Designing a minibinder for a bacterial peptidyl-prolyl cis-trans isomerase

The target, a bacterial peptidyl-prolyl cis-trans isomerase or one domain of it, has this sequence: MPAITTDSGLKYEDLTEGAGDEATKGANVVVHYTGWLTDGQKFDSSKDRNEPFSFPLGAGHVIRGWDEGVQGMKVGGVRKLTIPPELGYGVRGAGGVIPPNATLVFEVELLGI

The starting design is a minibinder of 75 residues: EEEEEEGEAFSLLLLPYIVRKVKKLYKKKGGTLREILMEFLRENYPNSSFSKRFIRILLKELEEEEEEEEEEEEQ

This is the structural model for those sequences.
Amino acid sequence: MPAITTDSGLKYEDLTEGAGDEATKGANVVVHYTGWLTDGQKFDSSKDRNEPFSFPLGAGHVIRGWDEGVQGMKVGGVRKLTIPPELGYGVRGAGGVIPPNATLVFEVELLGI
Amino acid sequence: EEEEEEGEAFSLLLLPYIVRKVKKLYKKKGGTLREILMEFLRENYPNSSFSKRFIRILLKELEEEEEEEEEEEEQ
Repeated sequence: MPAITTDSGLKYEDLTEGAGDEATKGANVVVHYTGWLTDGQKFDSSKDRNEPFSFPLGAGHVIRGWDEGVQGMKVGGVRKLTIPPELGYGVRGAGGVIPPNATLVFEVELLGI
Repeated sequence: EEEEEEGEAFSLLLLPYIVRKVKKLYKKKGGTLREILMEFLRENYPNSSFSKRFIRILLKELEEEEEEEEEEEEQ
């Protein structure tokens, strides 16, 4: 499945297309995810905690690249997100975990709605 | 008690949101930043465990924003 770059600069690629309900703005979605820096360093994973992550989609509870990038996923799908810094943690980064101006890579599996 | 693992950035996706909400509460309420942060996390994420490292990161972000506001007023 080909990668797509949106007008915001977000890049996404469906690794597995889901067959279930579609995630839309306003839904409370449940995912598993793993996040890396572009050098391959993992900085976060819900799978390592064995605890799915849930959030209200499109509500500003997560970084902007997620609010855009998870929309349109279908339950059972896996999507790779490549998030430029302006859609992530920007020039500031995140407390020594995410450096300034970092591009982020996530794999997100939509478990349910 | 939940396991704590150094190096895992538990719920980093929520960092900007939590900082914004707690900062707003701190300006309205008495108490320390830590007290307000821990109450917010307990009320809004009762089923989640946050690492000591993530709590430290949150507090540092909140304290740095408070100092920046004081410096801006002097200019």

The target's site combines aromatic residues (Y33, F43 and F53 on strands, W66 and Y89 in helices) with the aliphatic loop residues V62, I63, V97 and I98. It also includes the charged D44, R49, E51 and R92, and a glycine-rich stretch from G93 to G96. The binder initially meets it with L12, L13, L14, P16 and Y17 of helix 1, while helix 3 lies against the target's R92 and G95.

Every structure and outcome here is computed, not measured. Each step makes several substitutions in the incumbent, the best design so far.

Step 1. Do E1D, E65R and E72R help or harm binding?

Result: They are predicted to help, and the variant becomes the incumbent. Only position 65, in helix 3, keeps steady contact with the target. Its glutamate forms a salt bridge with the target's R92; the arginine still rests against R92, but sets like charges together. The binder's E61 loses its bridge to R92 too, so the contacts do not explain the gain.

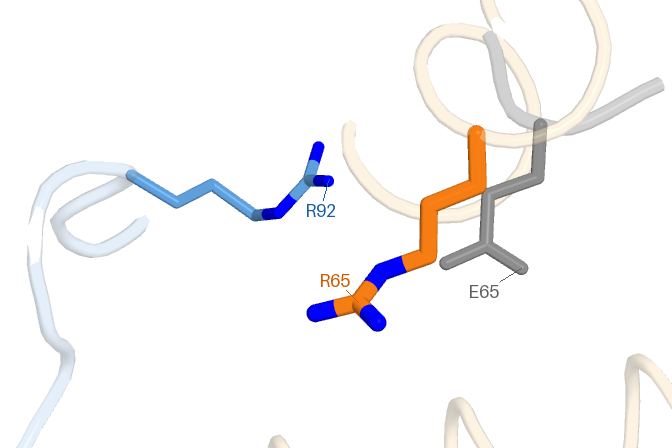
E65R is shown beside the target's R92, with the old side chain gray, the new one orange and the target residue blue. In every panel, a dashed line is a polar contact in that particular model; the description keeps to bonds found in a majority of the models.

Step 2. With F10Y, P16E and E68K, does the binder become less sticky toward the target?

Result: Yes, far less sticky in the prediction, so the incumbent stays. The variant cannot be placed reliably. In the incumbent, loop residue F10 makes a backbone hydrogen bond to the target's R49, P16 lies against the target's I63 and Y89, and E68 in helix 3 pairs with the target's R92. A carboxylate on a nonpolar patch or a charge reversal at a salt bridge could be costly, though neither can be separated from the added hydroxyl at position 10.

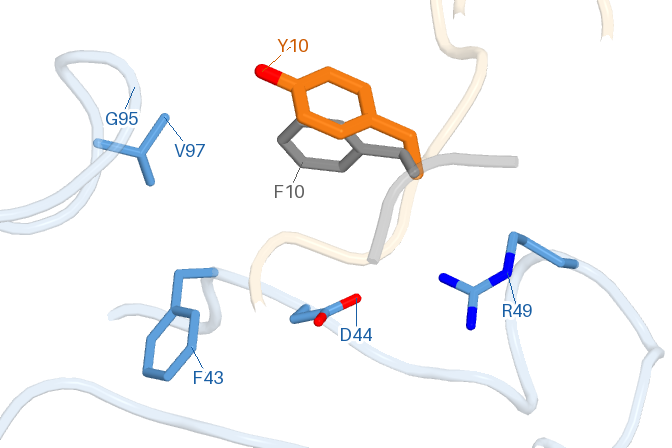
F10Y is shown with the target's F43, D44, R49, G95 and V97.

Step 3. What verdict would you give L13A, L14A, I36L and E61T?

Result: Favourable; predicted binding goes up, and all four carry forward. A13 gives up the leucine's contacts with the target's Y33, F53 and F106, but still touches V62 and W66 and keeps its backbone hydrogen bonds to I63 and Y89. A14 only grazes the target. Meanwhile the binder's S11, L12 and L15 gain contacts with the target's Y33, D44 and Y89 respectively, although L12 leaves V97. Smaller side chains may let this segment settle better. Position 36 in helix 2 makes no lasting contact, and T61 preserves a hydrogen bond to the target's G95 backbone.

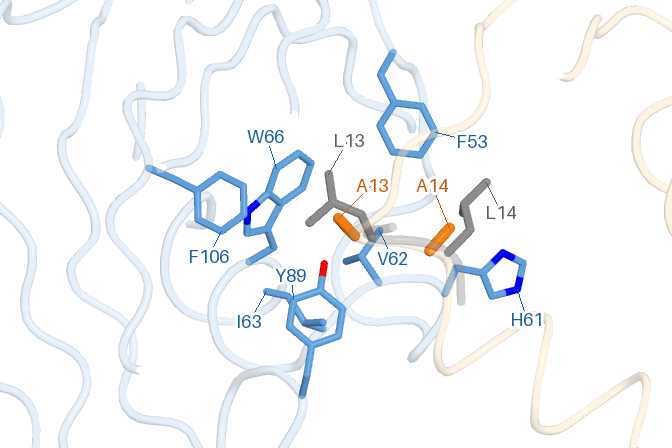
L13A and L14A are shown among target residues including F53, V62, I63 and W66.

Step 4. Does the variant with A13N and A14F bind more tightly than the incumbent?

Result: No, it is modelled to bind far less tightly, and both alanines stay. The new side chains both reach the target's F53, but position 13 loses its backbone hydrogen bond with the target's I63. The binder's P16, R53 and R65 also lose contacts with the target's I63, F43 and G93 respectively. A polar amide in a greasy pocket, a bulky ring beside it, or both may unseat the helix.

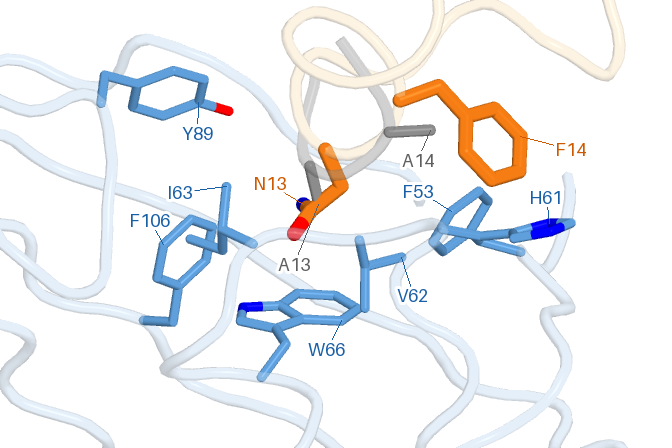
A13N and A14F are shown with target residues including F53, H61, V62 and W66.

Step 5. Do A9P and F10I, in the loop before helix 1, help or harm?

Result: They help, by prediction, and both are kept. Where A9 only brushes the target, P9 rests on its E51. Position 10 trades a backbone hydrogen bond to the target's R49 for packing against F53. The binder's E8 and S11 gain hydrogen bonds to the target's S54 and D44. Proline and the branched isoleucine both restrict the backbone, which may hold the loop in a shape that fits.

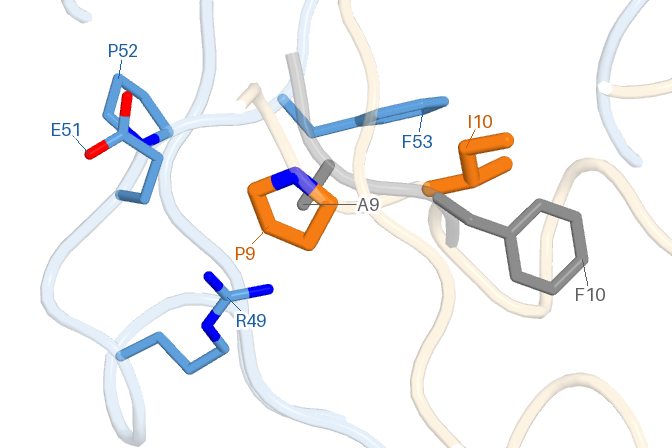
A9P and F10I are shown beside the target's R49, E51, P52 and F53.

Step 6. Do R65A and E68D make the binder less sticky?

Result: Yes, it is predicted to be less sticky, and neither is kept. A65 still touches the target's R92 but cannot make the arginine's hydrogen bond to the target's G93 backbone. D68 keeps its charge yet loses the salt bridge to R92, probably because it is a carbon shorter. Reach seems to matter along helix 3, and a new contact between the binder's I57 and the target's A94 does not compensate.

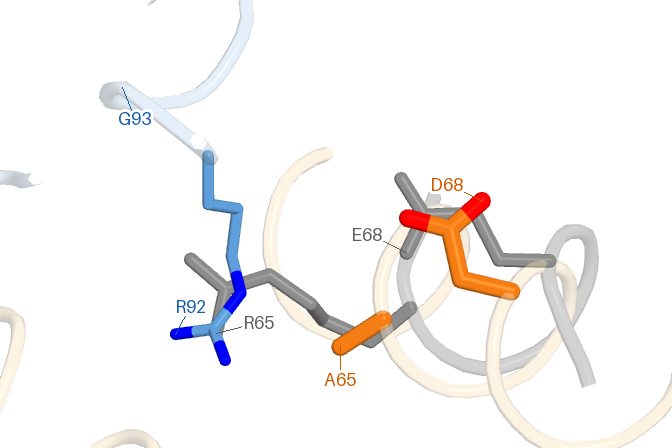
R65A and E68D are shown with the target's R92 and G93.

Step 7. What is your verdict on L15A, Y45L and S48Y?

Result: Favourable; computed binding rises, and this is the new incumbent. In the loop before helix 3, S48 has no stable contact, whereas Y48 lies against the target's F53 and hydrogen bonds to its S54 backbone. Tyrosine suits such a spot, offering both a ring and a hydroxyl. That is a plausible source of the gain, though it is not tested alone. A15 in helix 1 gives up most of the leucine's contact with the target's Y89 and A94, while the binder's L12 and I57 pick up those partners. Position 45 stays out of the interface.

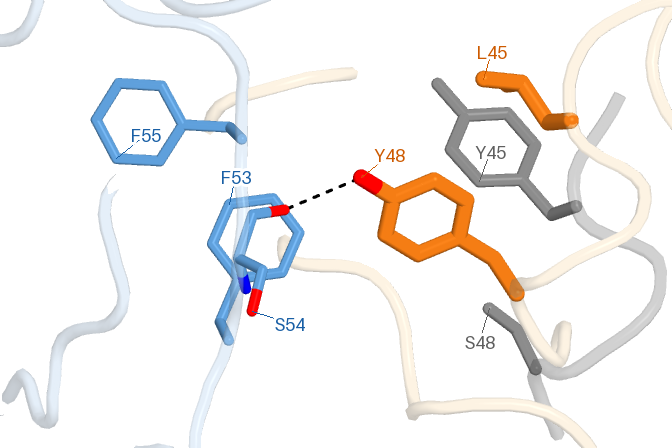
S48Y and Y45L are shown with the target's F53, S54 and F55.

Step 8. Do Y26K and Y48Q give tighter binding than the incumbent has?

Result: No, predicted binding is much looser, and the incumbent stands. Q48 makes neither of the tyrosine's contacts, and the binder's E8 loses packing against the target's P52 and F53 along with a hydrogen bond to the S54 backbone. This suggests that Y48 also supports the loop carrying E8. Position 26 in helix 1 does not engage the target in either form, though it could affect the fold.

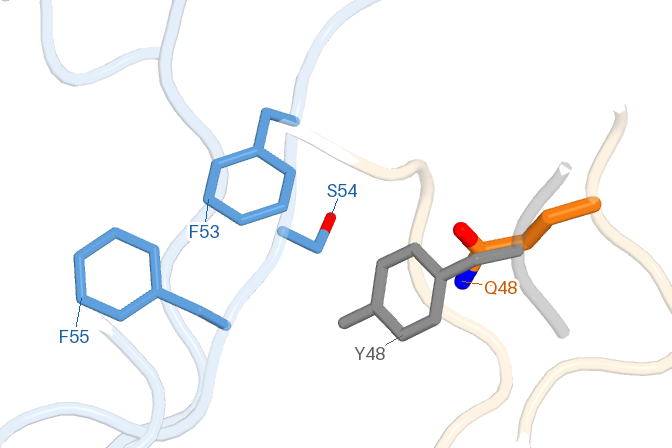
Y48Q is shown beside the target's F53, S54 and F55.

Step 9. Do A13L and T61E help or harm binding?

Result: They harm it greatly in the prediction and are dropped. No trustworthy complex emerges. The incumbent's A13 sits against the target's V62 and W66 with its backbone bonded to I63 and Y89, while T61 bonds to the target's G95 backbone. Both substitutions restore starting residues that once made those hydrogen bonds, so context seems to matter. Perhaps the remodelled interface no longer has room for leucine, but the glutamate may share the blame.

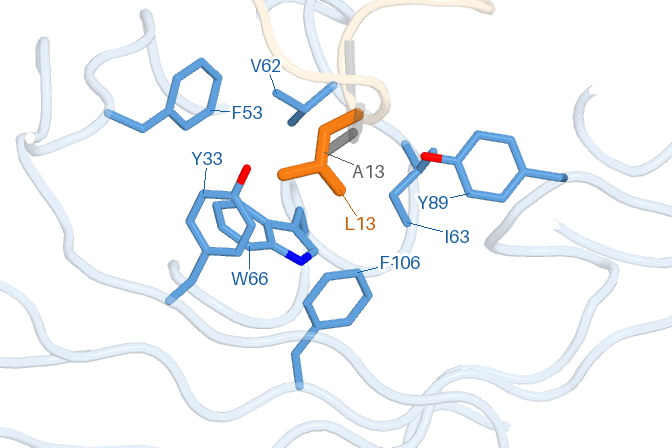
A13L is shown among target residues including Y33, V62, W66 and F106.

Step 10. With A14T, Y17E, R53D and K60N, is the binder less sticky?

Result: Yes, it is expected to be far less sticky, and nothing carries forward. The variant has no dependable placement, so only the old contacts offer clues. Y17 lies against the target's H61, which A14 skims. In helix 3, R53 hydrogen bonds to the target's F43 backbone and K60 touches its G95. The substitutions remove a ring, shorten two long side chains and make the binder more negative, any of which could contribute.

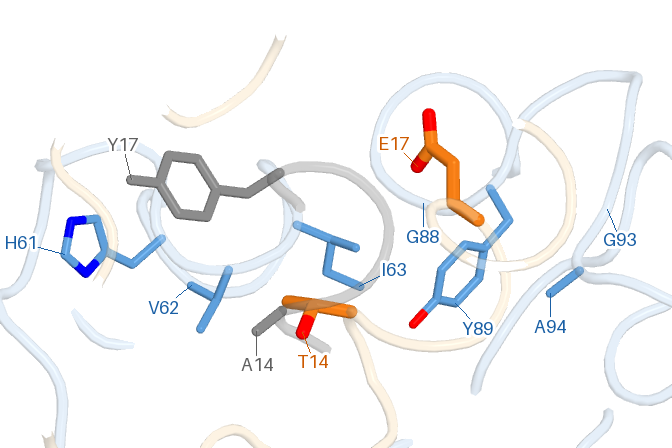
A14T and Y17E are shown with target residues including H61, V62, I63 and Y89.

Step 11. How would you judge L12F and R65Q?

Result: Unfavourable; modelled binding goes down, and the incumbent remains. Locally both look attractive: F12 adds contact with the target's A94 and I98, and Q65 replaces the like-charge pairing at the target's R92 with a hydrogen bond. However, the binder's A13 and R53 lose hydrogen bonds to the target's Y89 and F43, and its I57 leaves A94. The larger ring may gain contact by displacing its neighbours, though the loss of arginine could also count.

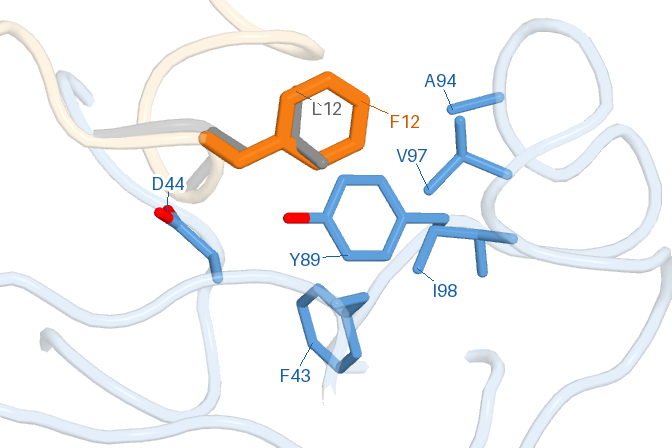
L12F is shown among the target's F43, D44, Y89, A94, V97 and I98.

Step 12. Does the variant with R53M and E68L hold the target more tightly than the incumbent?

Result: No, less tightly by computation, and it is set aside. M53 cannot donate the arginine's hydrogen bond to the target's F43 backbone, and L68 cannot form the salt bridge with its R92. Neither nonpolar replacement finds a steady partner. The lost polar links probably outweigh a new contact between the binder's L12 and the target's F43.

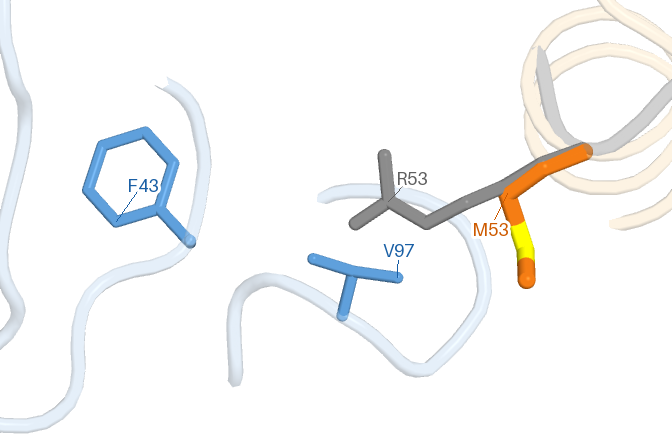
R53M is shown with the target's F43 and V97.

Step 13. Do I10V, K23R and R72Y help or harm?

Result: They do great harm to predicted binding and are discarded. I10 lightly touches the target's Y33, R49 and F53, while V10 brushes only F53. The binder's E8 loses packing against the target's P52 and S54, and its L12 against Y89, hinting at a shifted loop. Positions 23, in helix 1, and 72, in helix 3, cease to hold positive charges near the target's R92, which would ordinarily seem welcome. These modest changes do not fully explain so large a drop.

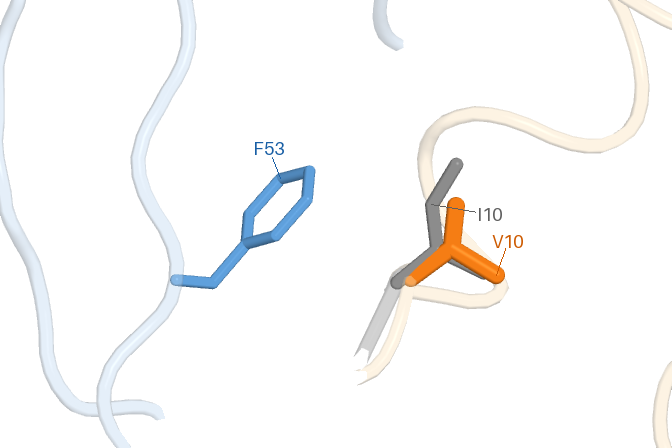
I10V is shown beside the target's F53.

Step 14. Does the binder become less sticky with E6G and L41R?

Result: No, it is predicted to become stickier, and the variant takes over as incumbent. Neither position 6, in the opening loop, nor position 41, in helix 2, has a steady target contact before or after. Loop flexibility or overall charge may play a part, but the contacts give no explanation.

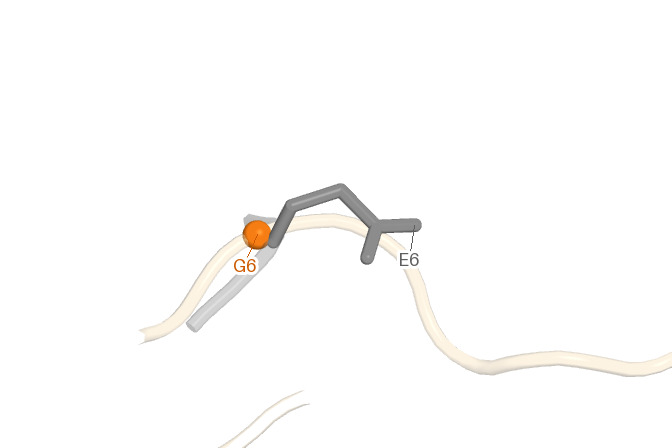
E6G is shown with no target residue close enough to draw.

Step 15. What verdict do E8D, I10N and S11D deserve?

Result: Strongly unfavourable; predicted binding falls, and the incumbent is unchanged. The variant's position on the target is uncertain. The incumbent's E8 runs along the target's P52, F53 and S54 and hydrogen bonds to S54, I10 rests on F53, and S11 hydrogen bonds to the target's Y33. Shortening the first, making the second polar and charging the third beside aromatic rings could each loosen this loop.

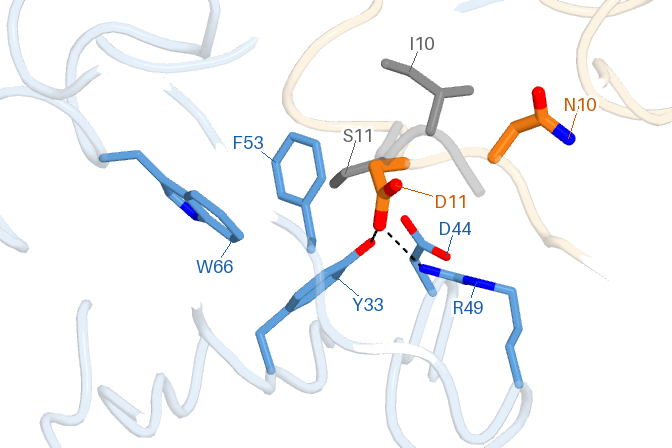
S11D and I10N are shown with the target's Y33, D44, R49, F53 and W66.

Step 16. Does the variant with S11M, L12E and P16S bind more tightly than the incumbent?

Result: No, it is predicted to bind far less tightly and is not adopted. No convincing bound arrangement is found. In the incumbent, L12 nestles among the target's F43, D44, Y89 and I98, so a glutamate would probably face both nonpolar walls and a like charge. M11 lacks the hydroxyl that bonds to the target's Y33, and S16 lacks the ring that meets its I63 and Y89. Their separate costs are unknown.

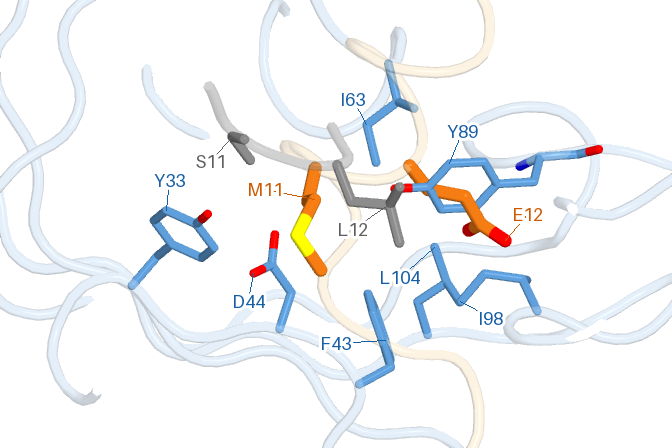
L12E and S11M, laid onto the earlier design's pose, are shown with target residues including Y33, F43, D44, Y89 and I98.

The best design overall comes from step 14 and is predicted to bind far better than the start. It carries E1D, E6G, A9P, F10I, L13A, L14A, L15A, I36L, L41R, Y45L, S48Y, E61T, E65R and E72R.

Its sequence is: DEEEEGGEPISLAAAPYIVRKVKKLYKKKGGTLRELLMEFRRENLPNYSFSKRFIRILLKTLEEREEEEEEREEQ

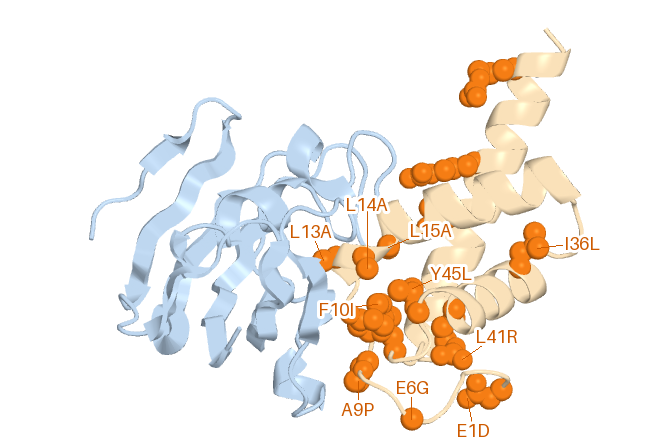
The whole final complex is shown with the target pale blue, the binder pale orange and the side chains that differ from the start as orange spheres.

What does this target want from a binder? Because the substitutions come in groups, each preference is an inference. At the centre, the predictions favour a helix 1 whose backbone at positions 12 and 13 hydrogen bonds to the target's D44, I63 and Y89. That goes with leucine at 12, small alanines at 13 to 15, proline at 16, and tyrosine at 17 against the target's H61.

Along the target's E51 to S54, they favour a binder loop with a long glutamate at 8, proline at 9 and isoleucine at 10, joined by tyrosine at 48, with a small hydroxyl at 11 for the target's Y33. In helix 3 they favour polar side chains: arginine at 53 and threonine at 61 for the backbone of the target's F43 and G95, and arginine at 65 and glutamate at 68 near its R92, although the E68 salt bridge is not a steady feature of the final model.

The predictions disfavour variants that add acidic residues at binder positions 11, 12, 16 or 17, enlarge 12 to 14, remove the ring at 48, or strip the long polar side chains from helix 3. Extra side-chain contact appears to be a poor trade when it costs the central backbone hydrogen bonds.